User: The target is an archaeal RNA-binding protein: MTEHELKTWPDAFKAVWEGDKRYELRKDDRGFKVGDRLDLREWDPDTEAYLGRRIVAQVVYITRAGEFPGLQEGFCIMALQHCIRFSGG

The starting antibody Fv, numbered sequentially along each chain, is: VH: EVHLVESGGALVKPGGSLKLSCAASGFTFSTAVMSWVRQTPDKRLEWVATILSNGDVTYYPDSVKGQFTISRDNAKNTLYLQMSSLKSEDTAMYYCSIENLFGMVYWGQGTSVTVSS VL: DVLMTQTPLSLPVSLGDQASISCKSSQSFGPDVEIIEIEWYLQKPGQSPKLLVYKGSKRASGVPDRFSGSGSGTDFTLKISRVEAEDLGTYYCFQNLFNFRAFGGGTKLEIK

Folding the sequences together gives this model.
Amino acid sequence: MTEHELKTWPDAFKAVWEGDKRYELRKDDRGFKVGDRLDLREWDPDTEAYLGRRIVAQVVYITRAGEFPGLQEGFCIMALQHCIRFSGG
Amino acid sequence: EVHLVESGGALVKPGGSLKLSCAASGFTFSTAVMSWVRQTPDKRLEWVATILSNGDVTYYPDSVKGQFTISRDNAKNTLYLQMSSLKSEDTAMYYCSIENLFGMVYWGQGTSVTVSS
Amino acid sequence: DVLMTQTPLSLPVSLGDQASISCKSSQSFGPDVEIIEIEWYLQKPGQSPKLLVYKGSKRASGVPDRFSGSGSGTDFTLKISRVEAEDLGTYYCFQNLFNFRAFGGGTKLEIK
């Protein structure tokens, strides 16, 4: 089991934080596996800075390129459950 | 329509073994997180095992770790619980359930296990 | 393992009363951590448990708005604003965190 730190833009971060979004579409470049955890860190691309909040979630299923024709090569979709929210203070 | 049917419950002697099955239909079994939950005669609910979609990742509470083994056959849409070294404390109704984003909405009707001399 | 301490064990009410059920998790991650993976279930005799609330406060499909869940830190509450006869049964809280899951001990909601 590996924990992967991922920069997450504020709008997408908010959607996961509030429970509206429970997936991540990412470049398949880290060896993501079912059972791994994602450490989603709120990161503002305009200021190039972390905002302090983060979410740790578990990957429960992965769709990889080649399993579905609409998924661009080199990308995967990860289904997430079991989120913990860290407010950062 | 989602349908979960547990089977294999029986009366067994202490120290015995038993394998439970849960036949699943009406959803994509191979993508689902599946759990076993038991209810003891005093009406307590106890989580006993969880298995992730590919079958390689499993979780157990300390009380049954090393005693129970959860497994799945995605080709047959079937969930299993292998129980060994059974004790009177393992007497319960055993349910399978689907664990998803909305919690455990779907439960089977349960299969009864009694461990008695 | 995580322990969920549920109180009270028995809650006698009259129809139309407000009811409140508490759960406390033995696991704390510190003051800046929010645990949202809390569920509440109702079980009637002869039936499997039925989900009422997930993610601490979200009502499951078909659950009346007289049910509300809340909580902060390690303390979680289910409230029923006006108890109806169909609400009678045993309530369980449930925490789902990564490698571990735990039910509370149950609260029997019954008529005085």

Expert: The structures and binding effects here, however plausible, are computed rather than measured.

User: What do light N96I and F100N do?

Expert: They are predicted to be neutral. In CDR-L3, Ile96 keeps touching target His82 but cannot hydrogen-bond to it as Asn96 does. Position 100 makes no lasting contact either way. A new hydrogen bond from light Asn99 to target Arg37 may offset the loss.

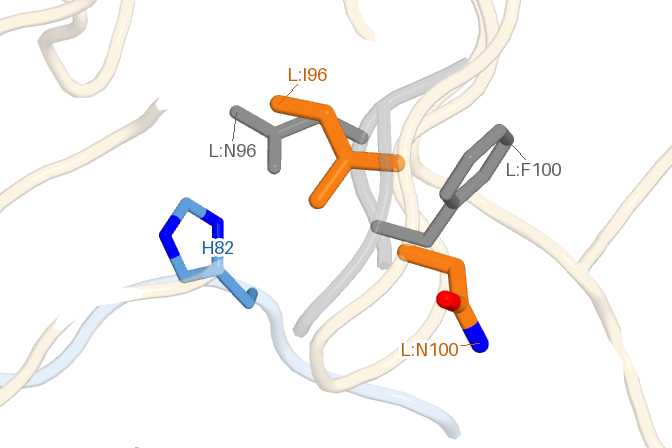
Light N96I and F100N near target His82, with old side chains gray, new ones orange and target residues blue. The close-ups each come from a single predicted structure, whose polar contacts are dashed; some don't hold up in repeat predictions, and the text doesn't count them.

User: What about heavy E99D with light I35M?

Expert: Computed binding drops sharply, and no reliable complex emerges. Beforehand, heavy Glu99 only grazes target Gln81 and His82, and light Ile35 has no lasting contact, so the contacts don't explain the drop.

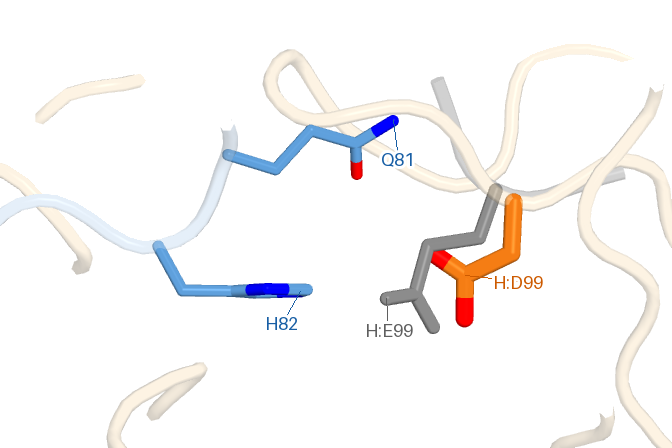
Heavy E99D overlaid on the earlier pose, near target Gln81 and His82.

User: And heavy S53T with light N96I and N99D?

Expert: A predicted gain, making this the baseline. In CDR-H2, Thr53 keeps serine's hydrogen bond to the target's Val60 backbone and, with its extra methyl, reaches Tyr61. Light Asp99 turns a glancing contact with target Arg37 into a salt bridge, while Ile96 again gives up the His82 hydrogen bond. The credit can't be divided.

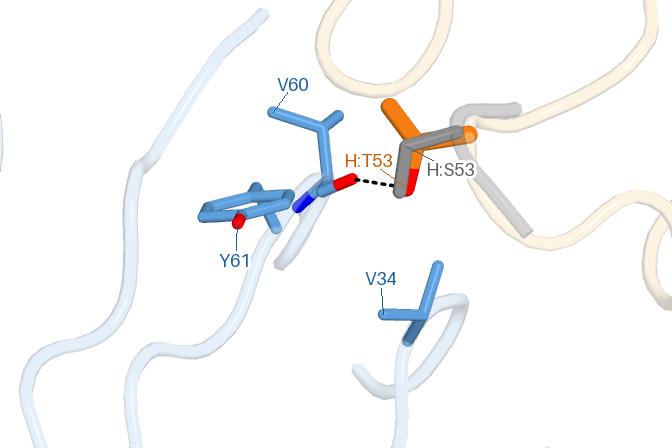
Heavy S53T beside target Val34, Val60 and Tyr61.

User: How do heavy L52T and N100G fare with light I36V?

Expert: They are predicted to be strongly deleterious. Heavy Thr52 nearly loses leucine's contact with target Val34, and Gly100 loses a faint one with Gln81. Light Val36 still meets target Cys83 and Arg85. Heavy Thr31, Val33 and Thr53 lose contacts with target Val60 and Tyr61, suggesting a looser heavy-chain grip.

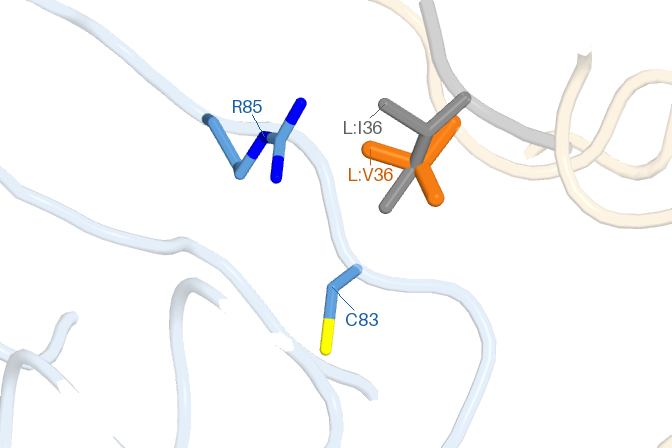
Light I36V beside target Cys83 and Arg85.

User: What happens with light V33S and F98G?

Expert: A large predicted loss, with no dependable pose. In the baseline, Val33 rests against target Phe86, and Phe98 against Arg37, Val56 and Ile84. Serine and glycine strip away that hydrophobic surface, a likely cause.

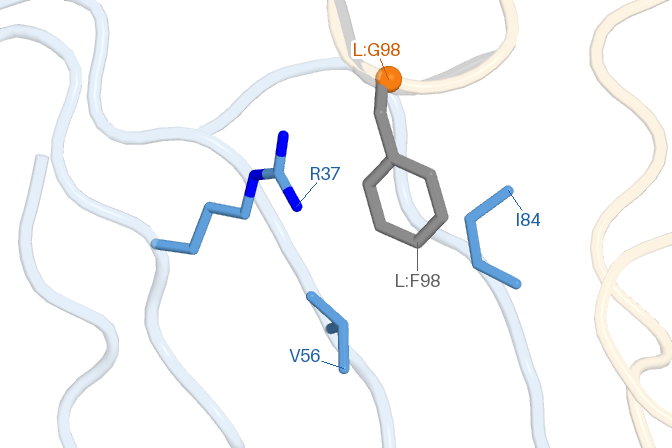
Light F98G overlaid on the earlier pose, near target Arg37, Val56 and Ile84.

User: What about heavy L52T with T53I?

Expert: Computed binding goes down. Thr52 again only brushes target Val34. Ile53 keeps the contact with target Tyr61 but has no hydroxyl for the Val60 backbone. Both mutants containing L52T weaken this region, though neither isolates it.

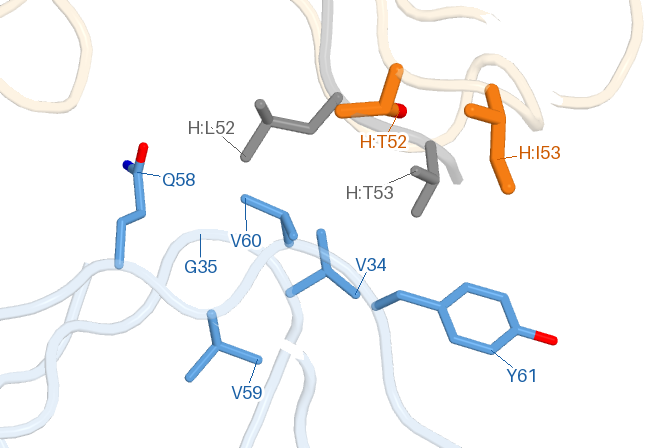
Heavy L52T and T53I near target Val34, Val60 and Tyr61.

User: And heavy N54P with light D32E?

Expert: This mutant is predicted to be highly deleterious. Heavy Pro54 loses asparagine's contact with target Val34, and its ring may strain CDR-H2. Light Glu32 preserves the backbone bonds to target Ser87, but merely touches Gly89, where aspartate forms a hydrogen bond.

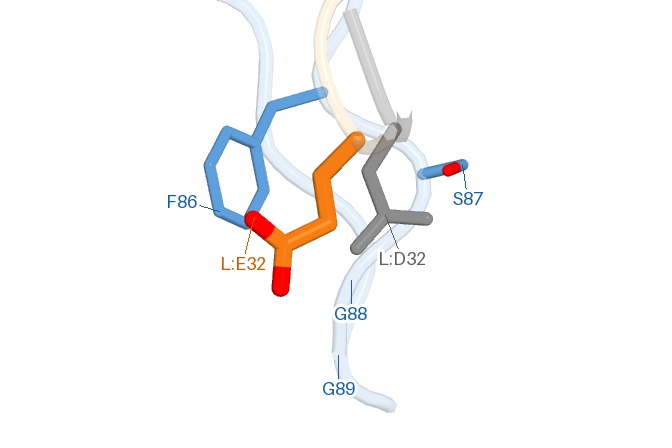
Light D32E beside target Ser87 and Gly89.

User: What do heavy E99D and L101Q do?

Expert: Computed binding goes up, and both enter the baseline. In CDR-H3, the shorter Asp99 keeps the hydrogen bond to target His82 and adds one from its backbone to Gln81. Gln101 lets go of Gln81 but stays against target Arg22, plausibly a better partner for an amide than for leucine. E99D's earlier showing evidently depends on context.

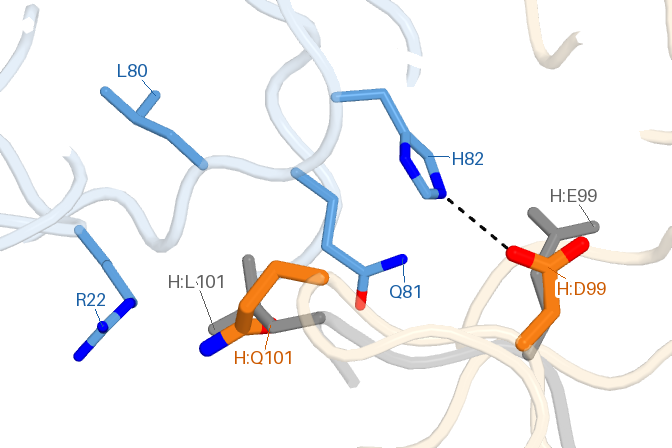
Heavy E99D and L101Q near target Arg22, Gln81 and His82.

User: How about heavy V33I and D99E with light F29Y?

Expert: A large predicted loss. Heavy Ile33 and light Tyr29 retain their predecessors' contacts with target Val60 and Ile84, respectively. Heavy Glu99 bonds to target Gln81 but no longer to His82, and heavy Phe102 leaves Arg22. The longer acid may unsettle CDR-H3, though the other mutations could contribute.

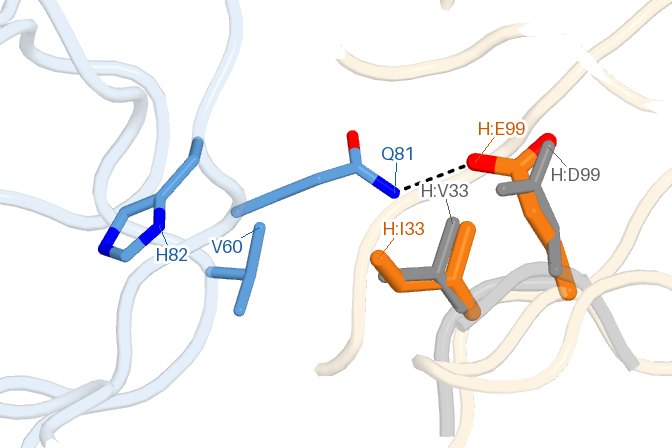
Heavy V33I and D99E near target Val60, Gln81 and His82.

User: And light I35M with I38V?

Expert: The pair is predicted to be beneficial and joins the baseline. Unlike Ile35, Met35 lies against target Arg85 and pairs backbones with it; position 38 stays out of contact. Light Glu34 also gains target Phe86, and light Ile36 gains Ile84. In this background, unbranched methionine may help CDR-L1 settle along the target's last strand.

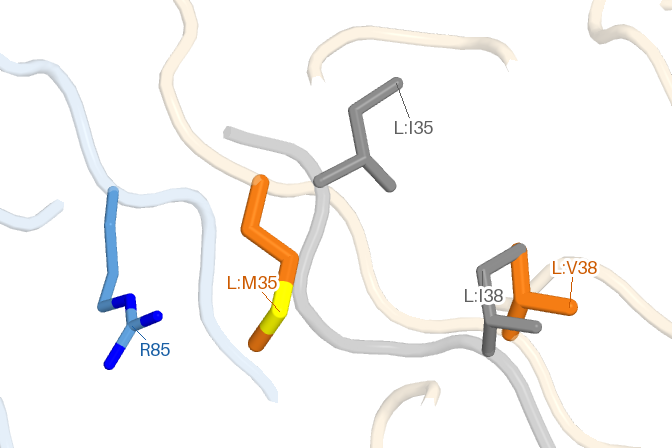
Light I35M and I38V near target Arg85.

User: What about light D32Y, E34L and R101G?

Expert: Computed binding falls steeply. Tyr32 spreads over the target's tail, keeping its backbone pairing with Ser87. Leu34 still pairs with the target's Arg85 backbone but forfeits glutamate's salt bridge, a plausible cost. Gly101 loses only a faint touch on target His82.

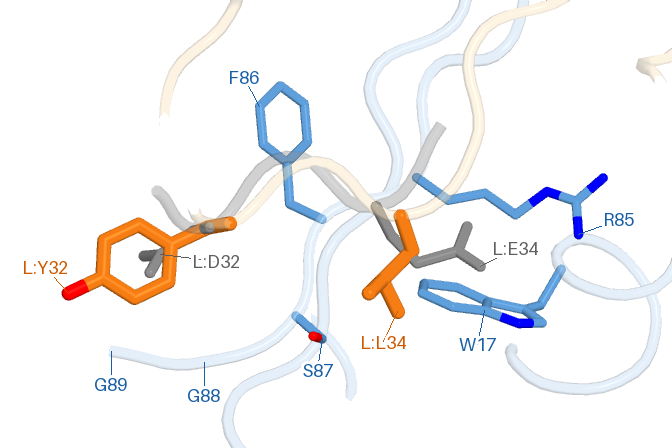
Light D32Y and E34L near target Trp17, Arg85 and Ser87.

User: How do light F29I and V33W fare?

Expert: They are predicted to be strongly deleterious. Ile29 still touches target Ile84, and Trp33 extends beyond valine's partner, Phe86, to Arg54, Val56, Ile84 and Arg85. Yet heavy Asp99 loses its bonds to target Gln81 and His82. The bulky ring may gain local contact by displacing the antibody.

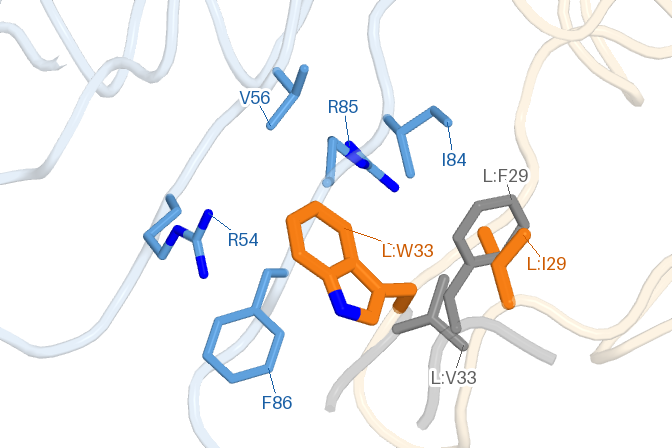
Light F29I and V33W near target Arg54, Val56, Ile84 and Phe86.

User: And heavy Q101L with light D32N?

Expert: A predicted loss. Heavy Leu101 regains target Gln81 but cannot make the hydrogen bond that Gln101 now forms with Arg22. Light Asn32 holds target Ser87 while losing Gly88. This fits a preference for glutamine at heavy 101, without proving it.

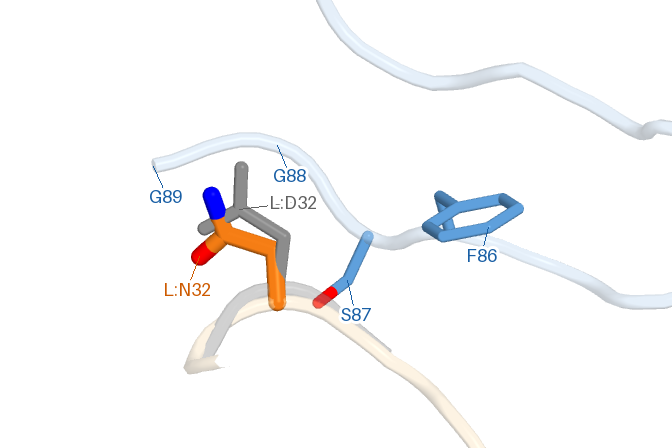
Light D32N beside target Ser87 and Gly88.

User: What do heavy Y59H and light E37L do?

Expert: Computed binding goes far down. The shorter heavy His59 loses tyrosine's hydrogen bond to target Gln58. Light Leu37 touches target His82 and Ile84 but cannot reproduce glutamate's bonds to His82 and the Cys83 backbone. Heavy Asp99's bonds vanish too, so the polar network appears to unravel.

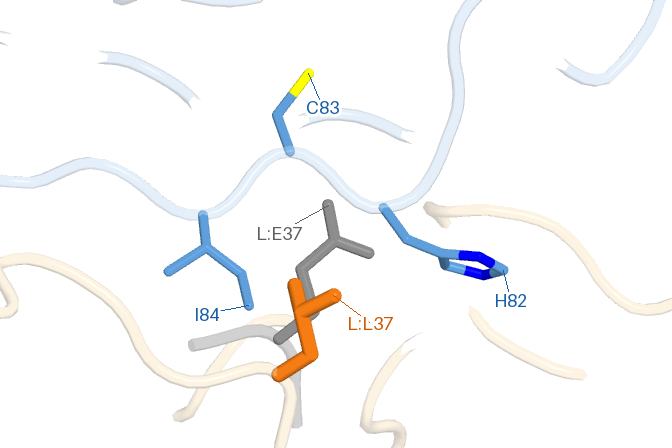
Light E37L beside target His82, Cys83 and Ile84.

User: What about light I96F with D99H?

Expert: A large predicted loss. Phe96 meets target His82 as isoleucine does, while His99 replaces the salt bridge to target Arg37 with a hydrogen bond. Heavy Asp99 loses target Gln81 and His82. Crowding, the missing charge, or both could be responsible.

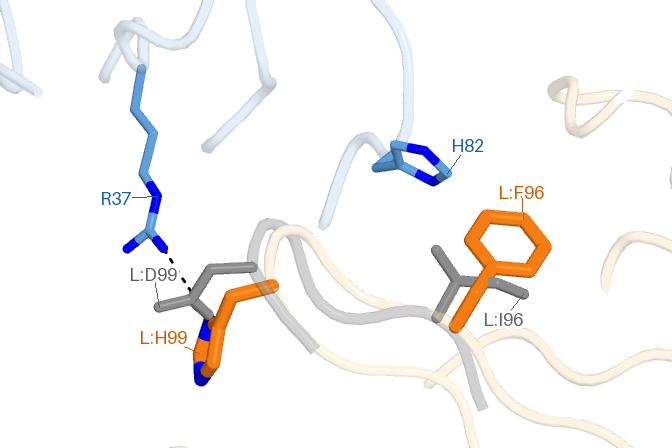
Light I96F and D99H near target Arg37 and His82.

User: And light D32T with R101T?

Expert: Computed binding is essentially unchanged, so the baseline stays. Thr32 loses target Gly88 but keeps the bonds to Ser87, which use the antibody's backbone. Thr101 drops a marginal contact with target His82. Light Glu37 trades target His82 and Cys83 for a salt bridge to Arg22, perhaps compensating.

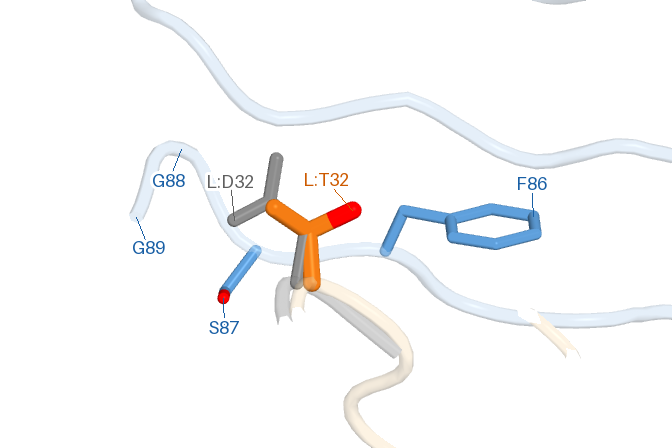
Light D32T beside target Ser87 and Gly88.

User: How do light V33Y and I96M fare?

Expert: They are predicted to be highly deleterious. Tyr33 leaves target Phe86 for Ile84, while Met96 stays against His82. As in the tryptophan mutant, heavy Asp99 loses target Gln81 and His82, hinting that large rings fit poorly at light 33.

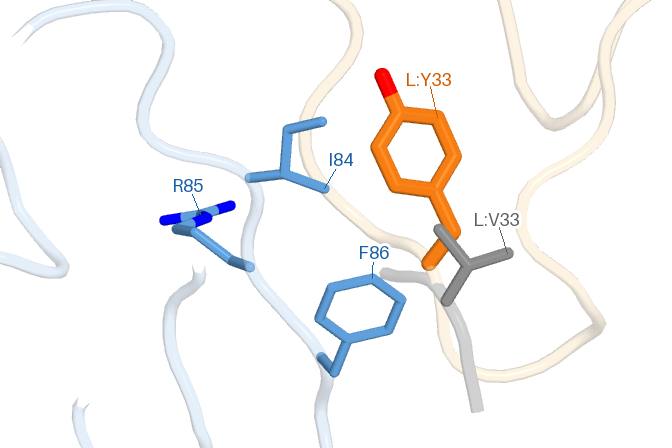
Light V33Y near target Ile84, Arg85 and Phe86.

User: Which design is best overall, and what does this target want?

Expert: The best carries heavy S53T, E99D and L101Q with light I35M, I38V, N96I and N99D. Its modelled interface is confident, and its predicted binding far exceeds the starting antibody's.

Its sequence is: VH: EVHLVESGGALVKPGGSLKLSCAASGFTFSTAVMSWVRQTPDKRLEWVATILTNGDVTYYPDSVKGQFTISRDNAKNTLYLQMSSLKSEDTAMYYCSIDNQFGMVYWGQGTSVTVSS VL: DVLMTQTPLSLPVSLGDQASISCKSSQSFGPDVEMIEVEWYLQKPGQSPKLLVYKGSKRASGVPDRFSGSGSGTDFTLKISRVEAEDLGTYYCFQILFDFRAFGGGTKLEIK

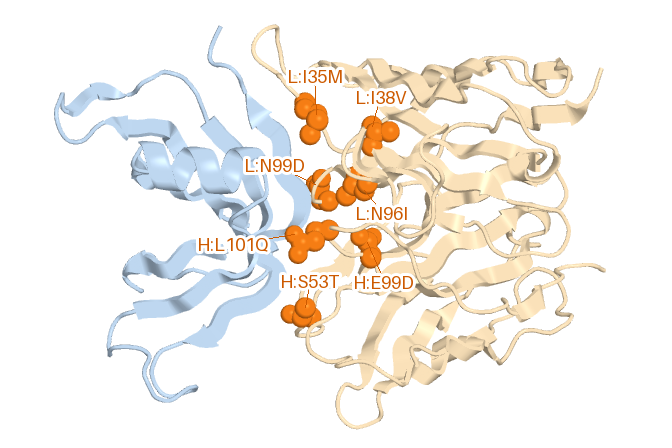
The final complex, with the target pale blue, the antibody pale orange and mutated side chains as orange spheres.

Because the mutations come in groups, single-position preferences are inferences. The predictions favor CDR-L1 backbone pairing with target Arg85 and Ser87, supported by light Met35, and acids at light 34 and 99 facing target Arg85 and Arg37. Around target His82, they favor heavy Asp99, light Glu37 and light Ile96, with heavy Gln101 bonding to nearby Arg22.

Hydrophobic contact comes from light Phe98 against target Val56 and Ile84, compact light Val33 against Phe86, and heavy Leu52 against Val34. Heavy Thr53 and Tyr59 supply hydroxyls for the target's Val60 backbone and Gln58. Light 32 and 101 appear to tolerate threonine.

The predictions disfavor shrinking the hydrophobic anchors, proline at heavy 54, large rings at light 33, and replacing bonded polar side chains at heavy 101 or light 34 and 37 with leucine. Extra contact seems not to pay when it costs the hydrogen bonds around target Gln81 and His82.